How does a small protein hold on to a surface that mixes oily side chains, charges and exposed backbone? Nonpolar groups favor burial, while polar groups need new partners when they give up water. That is the problem posed by this site on the iron-sulfur cluster assembly accessory protein of a Chloroflexota bacterium.

Target: MITVTPAAAVQIKEIMAQEKKDGASLRIFLDTRNGRPEYGLAFDDQAREGDLEVESEGLKILVDPASAAYVVGSEIDFSSGLEGKGFTITNPNLQHGGCACGGGSCGCGGH

Starting minibinder: GIRERIFIRRAGGYRIEIRFIYDEDEDRPTYARIYIYDLRTGRRVMPIPFIIPFKEPVNDFRSLRRAYRRANRLARFIVRLIEAANQ

Predicted starting complex, target first:
């Protein structure tokens, strides 16, 4: 299951309105084109065949098949945590909740 | 390899990094990545970068400028959301 907290959903919906993407879906994916795997968020109007589709806090969430193993079980929050502020993601299934460290090399390998 | 065109801006206590990414066989960028860093800590405040795929070609100066303005507007909006959440 992929979830978005109420706090994050509010902020994501504000971003959606700013981008004139009301009613769009939130796509979460693993982007490998940068030479290092890195997660990304985008708004997308259309599900593709094979996508994982989930709804949380009124948001439609899409995950492509290649990314599903890395994204399922994630929680997206918006917080003022001690380390910094903004959107955060955790995934207890990966035990590396901080893999979104900007480099894509933060220990997701070896499984 | 992967080619990038990078735009760096500041918004208050944050650094905005907008990277236009070129696919290997393309002379034009295919999407933008938005990174935001807290200048006090040096840490990224949005661990998953926001991505803007370019649905229309970014292949001339006008389209490049439009793509940049959209990405910059979004990045600054996100900074404002982060600032509001701080208090």
């Amino acid at each position: 299951m992929i979830t978005v907290t109420p706090a994050a959903a509010v902020q994501i919906k504000e971003i959606m309105a700013q981008e004139k993407k009301d009613g769009a879906s939130l796509r979460i994916f693993l982007d490998t084109r940068n030479g290092r795997p890195e997660y990304g968020l985008a708004f997308d109007d259309q599900a593709r065949e094979g996508d994982l589709e989930v709804e949380s806090e009124g948001l439609k969430i899409l995950v492509d098949p290649a990314s599903a193993a890395y994204v399922v079980g994630s929680e997206i929050d918006f917080s003022s945590g001690l380390e910094g502020k903004g959107f955060t993601i955790t995934n207890p299934n990966l035990q590396h909740g901080g893999c979104a460290c900007g480099g894509g090399s933060c220990g997701c390998g070896g499984h | 390899g992967i080619r990038e065109r990078i735009f760096i801006r500041r918004a208050g206590g944050y650094r905005i990094e907008i990277r236009f990414i070129y696919d290997e066989d393309e002379d034009r960028p295919t999407y933008a990545r938005i990174y935001i860093y807290d200048l006090r800590t040096g840490r990224r405040v949005m661990p998953i970068p926001f991505i803007i795929p370019f649905k229309e070609p970014v292949n001339d100066f006008r389209s490049l400028r439009r793509a940049y303005r959209r990405a910059n507007r979004l990045a600054r909006f996100i900074v404002r959301l982060i600032e509001a959440a701080n208090q």

All structures and binding effects here are computed from a model of the interface, and none is measured. Each mutant is made from, and compared with, the best design so far, called the parent. Mutations are always in the binder.

## Mutant 1

What do Pro47Ile and Ile48Met do to a binder loop?

Prediction: Binding is essentially unchanged, and the parent stays. Ile47 keeps proline's contact with target Thr88 and adds packing and a backbone hydrogen bond with Phe87. Met48 trades target Gly40 for Ile76 and Phe87. These new contacts bring no evident advantage.

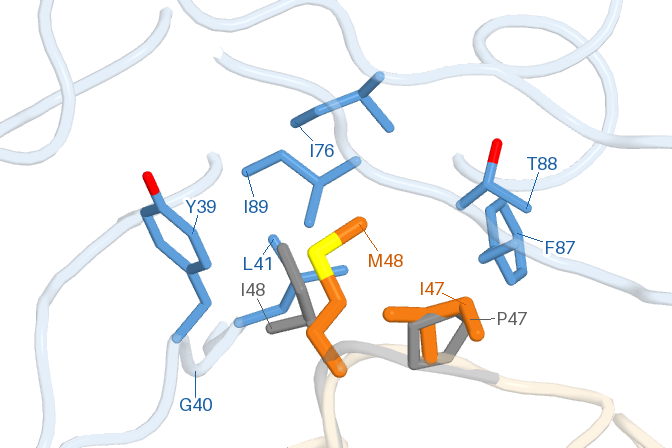
Pro47Ile and Ile48Met by target Leu41, Phe87 and Thr88, with old side chains gray, new ones orange and target residues blue. Throughout, dashed lines are the polar contacts of just the one model drawn; only those that persist from model to model count as bonds in the text.

## Mutant 2

How does the binder respond to Arg33Lys with Phe50Thr?

Prediction: This is expected to be a much weaker binder, with no reliably modelled complex. In the parent, Arg33 forms salt bridges with target Asp31 and Glu38, and Phe50 rests against target Leu41 and Phe43. Lysine keeps the charge but has less hydrogen-bonding capacity, while threonine offers little nonpolar surface. Either could be responsible.

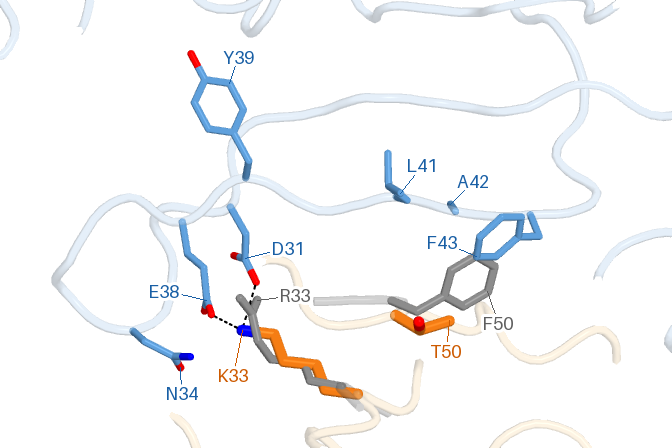
Arg33Lys and Phe50Thr near target Asp31, Glu38, Leu41 and Phe43.

## Mutant 3

What follows from Arg33His and Phe77Arg?

Prediction: The pair is predicted to impair binding severely, leaving the binder's placement uncertain. Histidine, shorter and mostly neutral, probably cannot replace Arg33's salt bridges. On the binder's helix, a charge replaces the Phe77 ring that lies against target Glu14, Ile15 and Gln18.

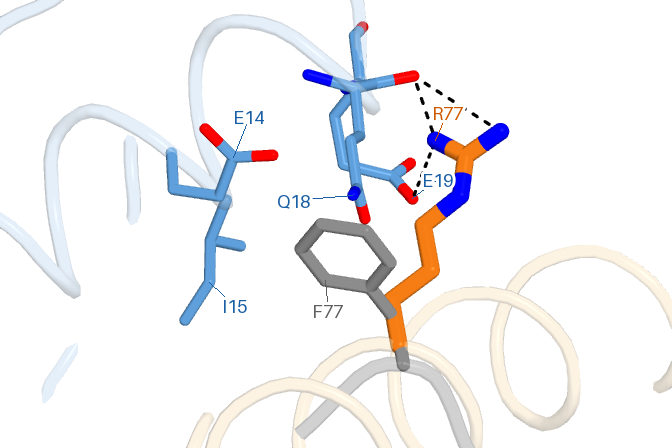
Phe77Arg beside target Glu14, Ile15 and Gln18.

## Mutant 4

Suppose we combine Tyr31Arg and Leu81Tyr?

Prediction: Expect a far weaker binder, without a dependable structure. The parent's strand residue Tyr31 hydrogen-bonds to target Asp31 and touches target Arg33, which might repel an arginine. Helix residue Leu81 meets target Glu14 and Ile15, where tyrosine may be too bulky.

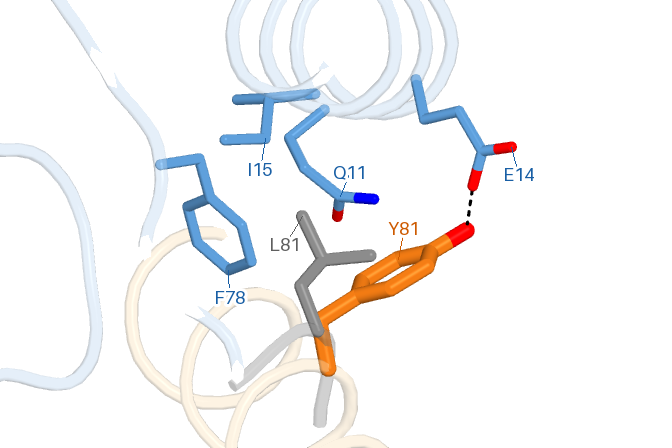
Leu81Tyr near target Gln11, Glu14, Ile15 and Phe78.

## Mutant 5

What about Tyr35Thr together with Met46Trp?

Prediction: These are predicted to impair binding greatly, and the model settles on no convincing arrangement. Threonine probably cannot reach target Glu38, to which Tyr35 hydrogen-bonds. Flexible Met46 lies against target Phe87, where a large, rigid ring may fit poorly.

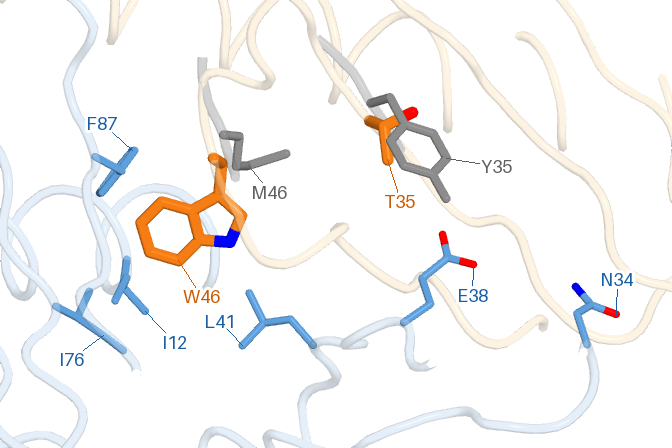
Tyr35Thr and Met46Trp near target Glu38 and Phe87.

## Mutant 6

What happens when Pro49Val and Ile51Val alter the strand running along the target?

Prediction: The mutant is expected to be a much stronger binder and becomes the parent. Pro49 already makes a backbone hydrogen bond with target Leu41, but proline has no amide hydrogen to donate. Valine has one, and Val49 also pairs with target Tyr39. Val51 keeps its contact with target Phe29 and its backbone bond to Leu41, while binder Ile48 and Phe50 gain contact with target Phe87. Better strand pairing is a plausible explanation, though both mutations arrive together.

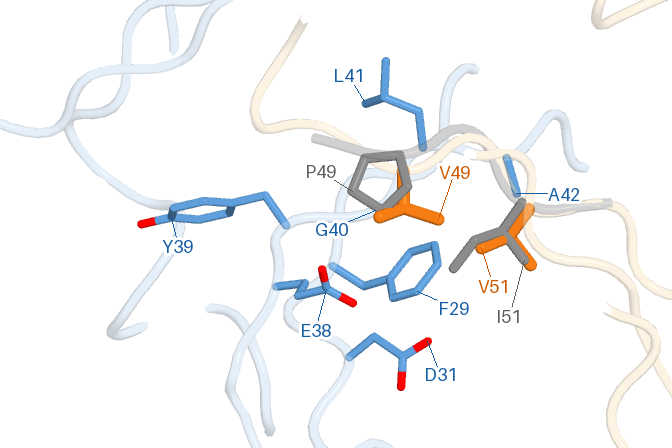
Pro49Val and Ile51Val along target Phe29, Tyr39, Gly40 and Leu41.

## Mutant 7

Where do Tyr31Glu and Phe50Leu leave us?

Prediction: Binding holds about level, so the parent is retained. Glu31 gives up the hydrogen bond that Tyr31 now makes with target Arg33. Phe50 touches target Ile15, Leu41 and Phe87, whereas Leu50 meets Leu41 and Phe43. A sizable hydrophobic side chain seems sufficient here, even without a ring.

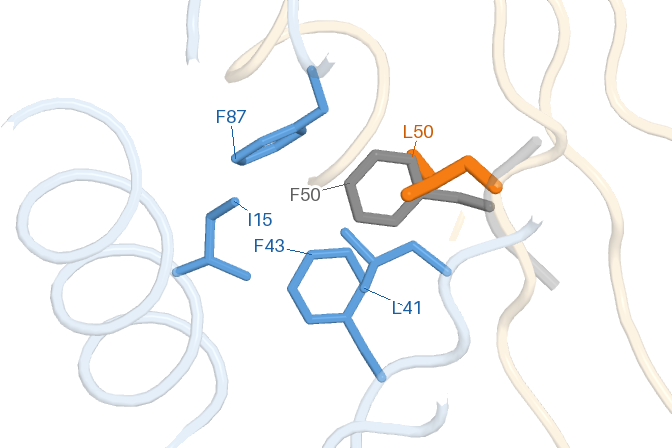
Phe50Leu among target Ile15, Leu41, Phe43 and Phe87.

## Mutant 8

How do Phe50Tyr and Arg73Phe fare?

Prediction: A far weaker binder is expected. Phe73 settles against target Gln18, which arginine only grazes. Tyr50 shifts from target Ile15 and Phe87 toward Phe43, but so does the tolerated leucine, so that shift explains little. Placing a hydroxyl among nonpolar groups may be the cost, although Phe73 could also contribute.

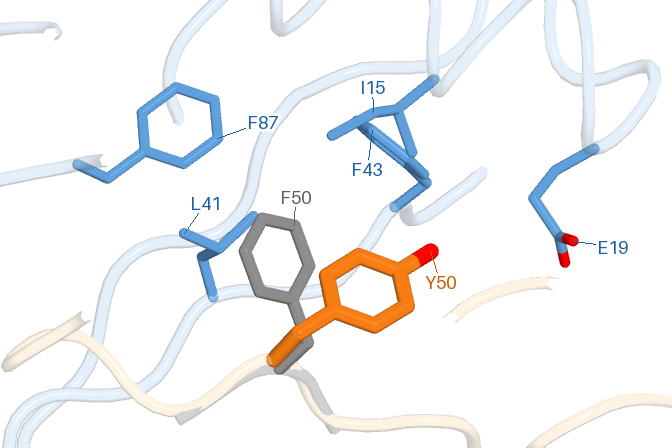
Phe50Tyr among target Ile15, Leu41, Phe43 and Phe87.

## Mutant 9

What is the effect of Asp23Gly and Arg44His in the binder's loops?

Prediction: They are predicted to impair binding. Asp23 forms a salt bridge with target Arg33, as Arg44 does with target Glu38, and neither replacement keeps a lasting contact. Losing this charge pairing probably matters, though mutant 7 tolerates losing the Asp23 bridge.

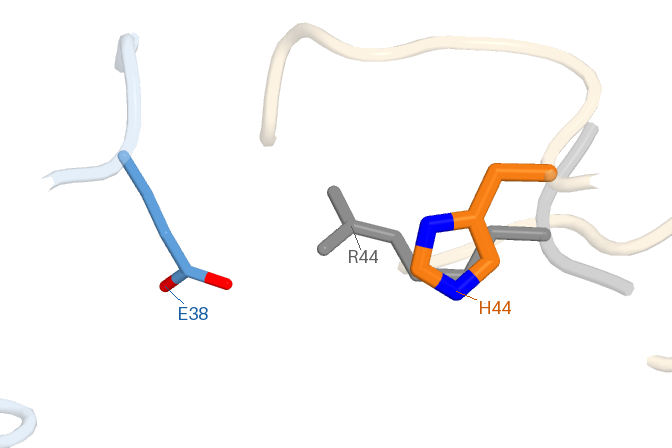
Arg44His near target Glu38.

## Mutant 10

What if Val45Glu accompanies Met46Trp?

Prediction: This mutant is expected to be a much weaker binder. Val45 leans on target Lys85, which glutamate merely brushes despite their opposite charges. Trp46 keeps target Phe87 and reaches Ile15, but binder Ile48 and Phe50 lose Phe87. The large ring may displace its neighbors, which would also fit mutant 5.

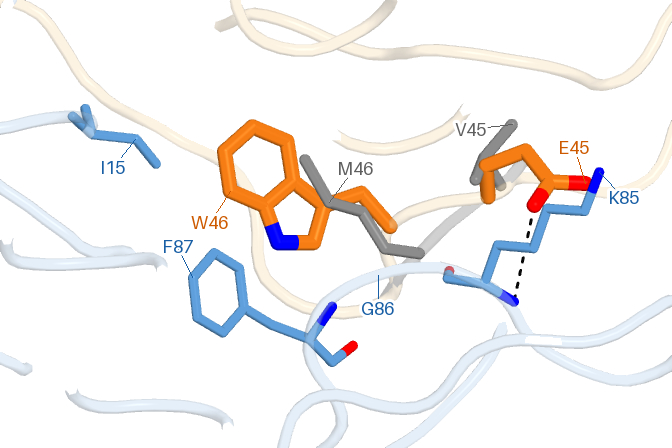
Val45Glu and Met46Trp beside target Ile15, Lys85 and Phe87.

## Mutant 11

Do Ile2Arg and Val51Ile make a difference?

Prediction: There is no appreciable change in binding, and the parent stands. Arg2 loses isoleucine's contact with target Arg33. Ile51, like valine, touches target Phe29 and pairs with the Leu41 backbone. Since restoring isoleucine appears harmless, Pro49Val is the likelier source of the gain in mutant 6.

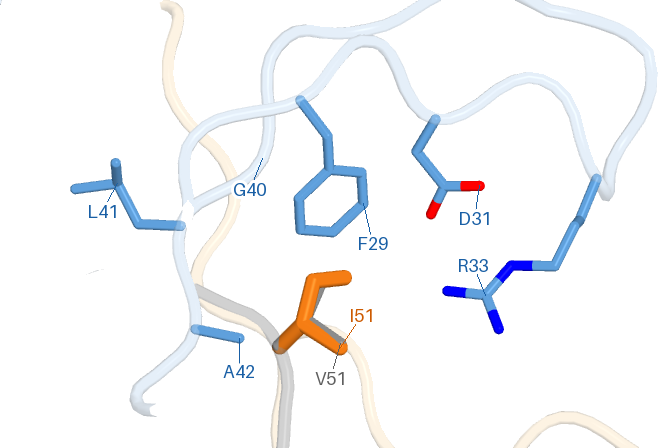
Val51Ile near target Phe29 and Leu41.

## Mutant 12

What comes of Arg33Met with Leu81Trp?

Prediction: Together they are predicted to impair binding sharply. Met33 touches target Asp31 but cannot form arginine's salt bridge. Trp81 hydrogen-bonds to target Gln11 and reaches Phe78 and Phe87, yet loses leucine's contact with Ile15. The new contacts apparently do not make up for the old.

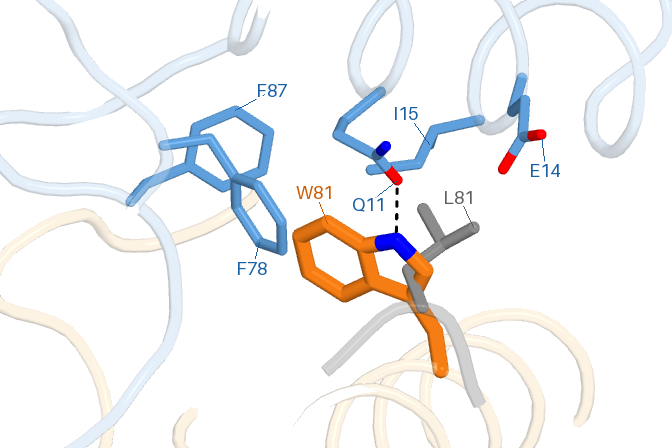
Leu81Trp among target Gln11, Ile15, Phe78 and Phe87.

## Mutant 13

How does the interface take Ile48Val and Val49Lys?

Prediction: The result is expected to be a far weaker binder. Val48 keeps isoleucine's partners, including target Leu41, Phe87 and Ile89. Lys49 retains the backbone pairing and adds salt bridges to target Asp31 and Glu38, while binder Tyr35 stops packing against Glu38. The contacts do not explain so large a loss; lysine may be costly to strip of water, or valine may fill its space less well.

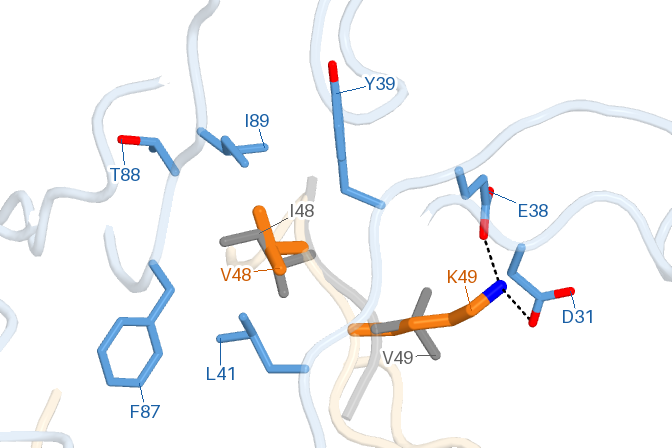
Ile48Val and Val49Lys near target Asp31, Glu38, Leu41 and Ile89.

## Mutant 14

What do Ile21Tyr and Tyr31Leu do on the binder's sheet?

Prediction: Binding stays much the same, as does the parent. Tyr21 hydrogen-bonds to target Asn34, where isoleucine has no regular partner. Leu31 loses tyrosine's hydrogen bond to target Arg33. The changes may cancel, or both may matter little.

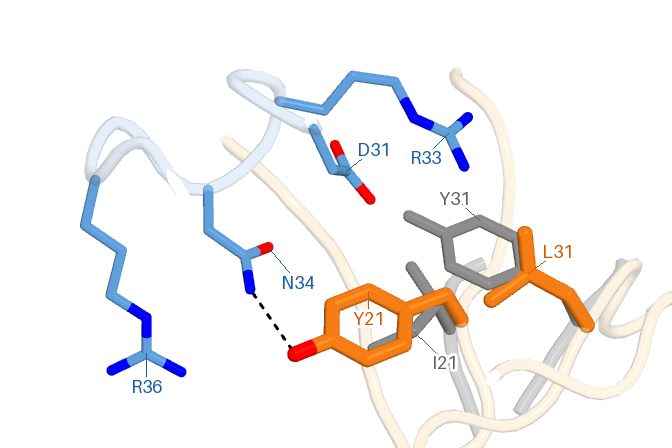
Ile21Tyr and Tyr31Leu near target Arg33 and Asn34.

## Mutant 15

And Tyr31Trp with Asn86His?

Prediction: This mutant is expected to bind comparably, and is not carried forward. Trp31 loses hold of target Arg33, while His86, at the helix's end, touches target Lys85 as asparagine does. With glutamate, leucine and tryptophan all tolerated, Tyr31 looks dispensable in this parent.

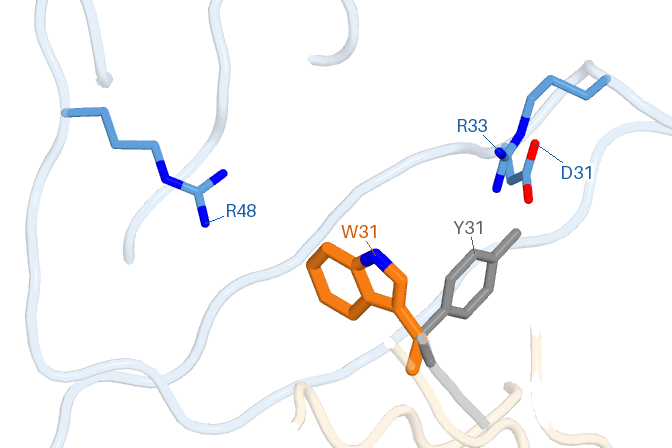
Tyr31Trp near target Asp31 and Arg33.

## Mutant 16

What should we expect of Phe50Val and Ile82Tyr?

Prediction: A weaker binder is expected. Val50 loses target Ile15 and Phe87 and scarcely reaches Leu41. Tyr82 keeps isoleucine's contact with target Gly86 and adds a hydrogen bond to the Phe87 backbone. Valine is probably too small for position 50, though the mutations are not separated.

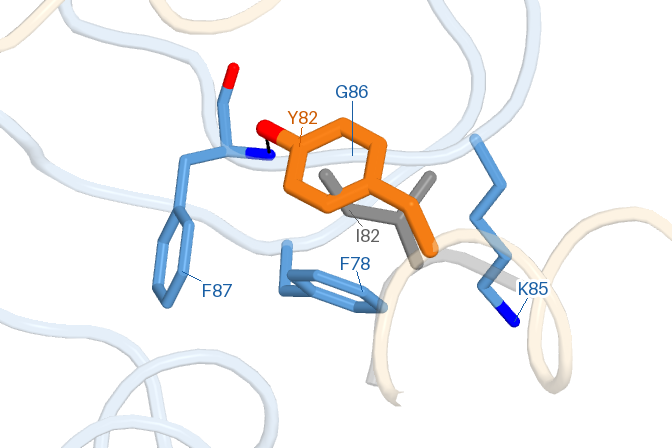
Ile82Tyr beside target Gly86 and Phe87.

## Mutant 17

What changes with Ile36Val and Asn86Arg?

Prediction: The pair is predicted to improve binding, making this the new parent. Strand position 36 has no persistent target contact before or after. Arg86 leaves target Lys85 to lie along Gly81 and Gly84, hydrogen-bonding to the Gly84 backbone. Glycines leave backbone accessible to a long donor like arginine. Binder Lys55 also gains a salt bridge with target Asp44. Arg86 is the more visible candidate, but Val36 could act indirectly.

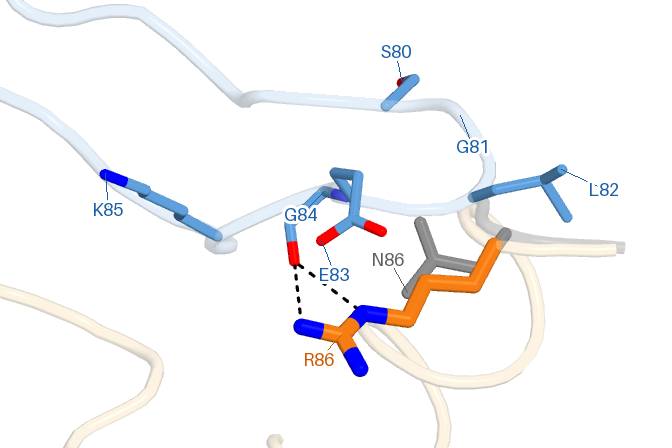
Asn86Arg beside target Gly81, Gly84 and Lys85.

## Mutant 18

How do Arg33Ile and Val45Ala compare with this parent?

Prediction: They are predicted to impair binding. Ile33 avoids arginine's closeness to the like-charged target Arg33 but forfeits the salt bridge with target Asp31. Ala45 only skims target Lys85, and binder Tyr35 loses its hydrogen bond to target Glu38. These losses plausibly outweigh any relief from repulsion.

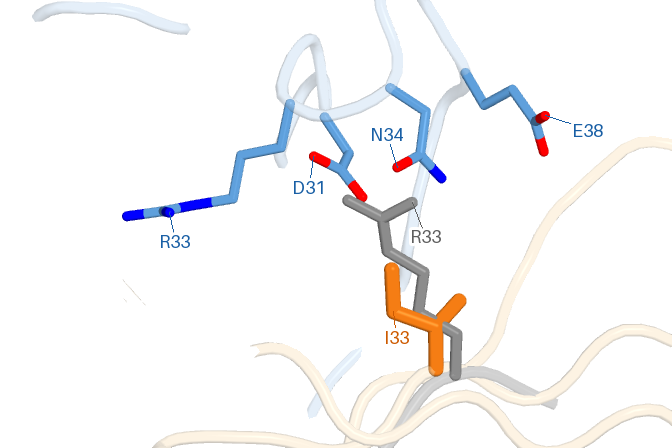
Arg33Ile near target Asp31, Arg33 and Glu38.

## Mutant 19

What results from Tyr35Glu and Phe77Ala?

Prediction: This is expected to be a weaker binder. Glu35 loses the hydrogen bond to target Glu38, whose charge it shares. Ala77 gives up the ring's contacts with target Glu14 and Ile15 and hardly meets Gln18. Either loss could account for the result.

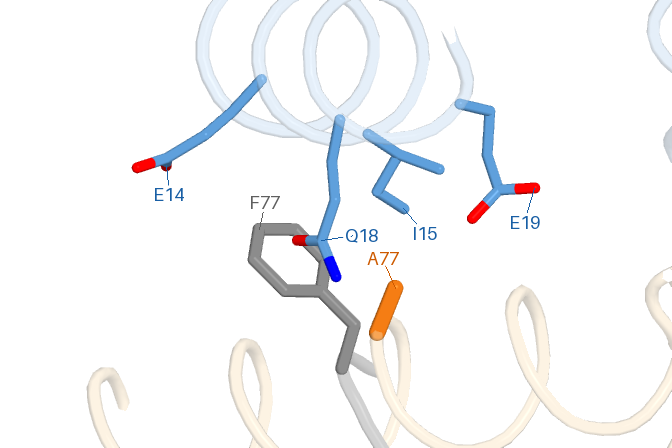
Phe77Ala beside target Glu14, Ile15 and Gln18.

## What the target wants

The best design is mutant 17, carrying Ile36Val, Pro49Val, Ile51Val and Asn86Arg. It is expected to be a much stronger binder than the starting design, and its interface is modelled with confidence.

Final sequence: GIRERIFIRRAGGYRIEIRFIYDEDEDRPTYARIYVYDLRTGRRVMPIVFVIPFKEPVNDFRSLRRAYRRANRLARFIVRLIEAARQ

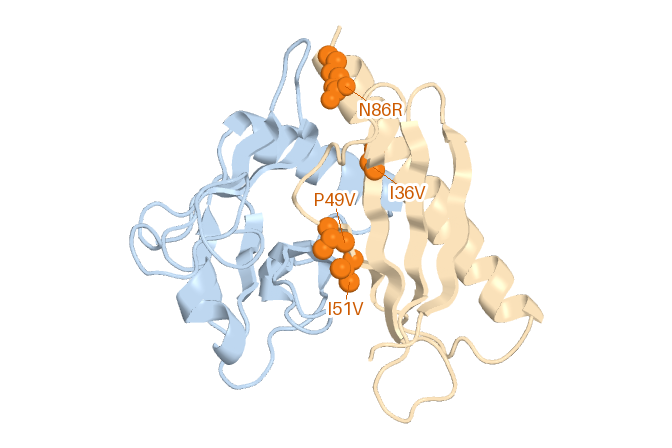
The final complex, with the target pale blue, the binder pale orange and side chains that differ from the start as orange spheres.

The predictions favor a binder strand that pairs with the backbone of target Tyr39 and Leu41, with valine at position 49 and valine or isoleucine at 51. Around it they favor substantial nonpolar side chains: isoleucine or methionine at 48 against target Leu41, Phe87 and Ile89, and phenylalanine or leucine at 50. Val45 and Met46 continue this surface, and Phe77 and Leu81 cover target Ile15.

Among polar contacts, the predictions favor Arg33 facing target Asp31, Tyr35 and Arg44 facing target Glu38, and Arg86 reaching the target Gly84 backbone. Binder positions 2 and 31 appear more forgiving.

Mutations come in pairs, so individual cautions remain inferences. The predictions disfavor replacing binder Arg33, Tyr35 or Phe77, small or hydroxyl-bearing residues at 50, lysine at 49, and large rings at 46 or 81, even when such changes add contacts.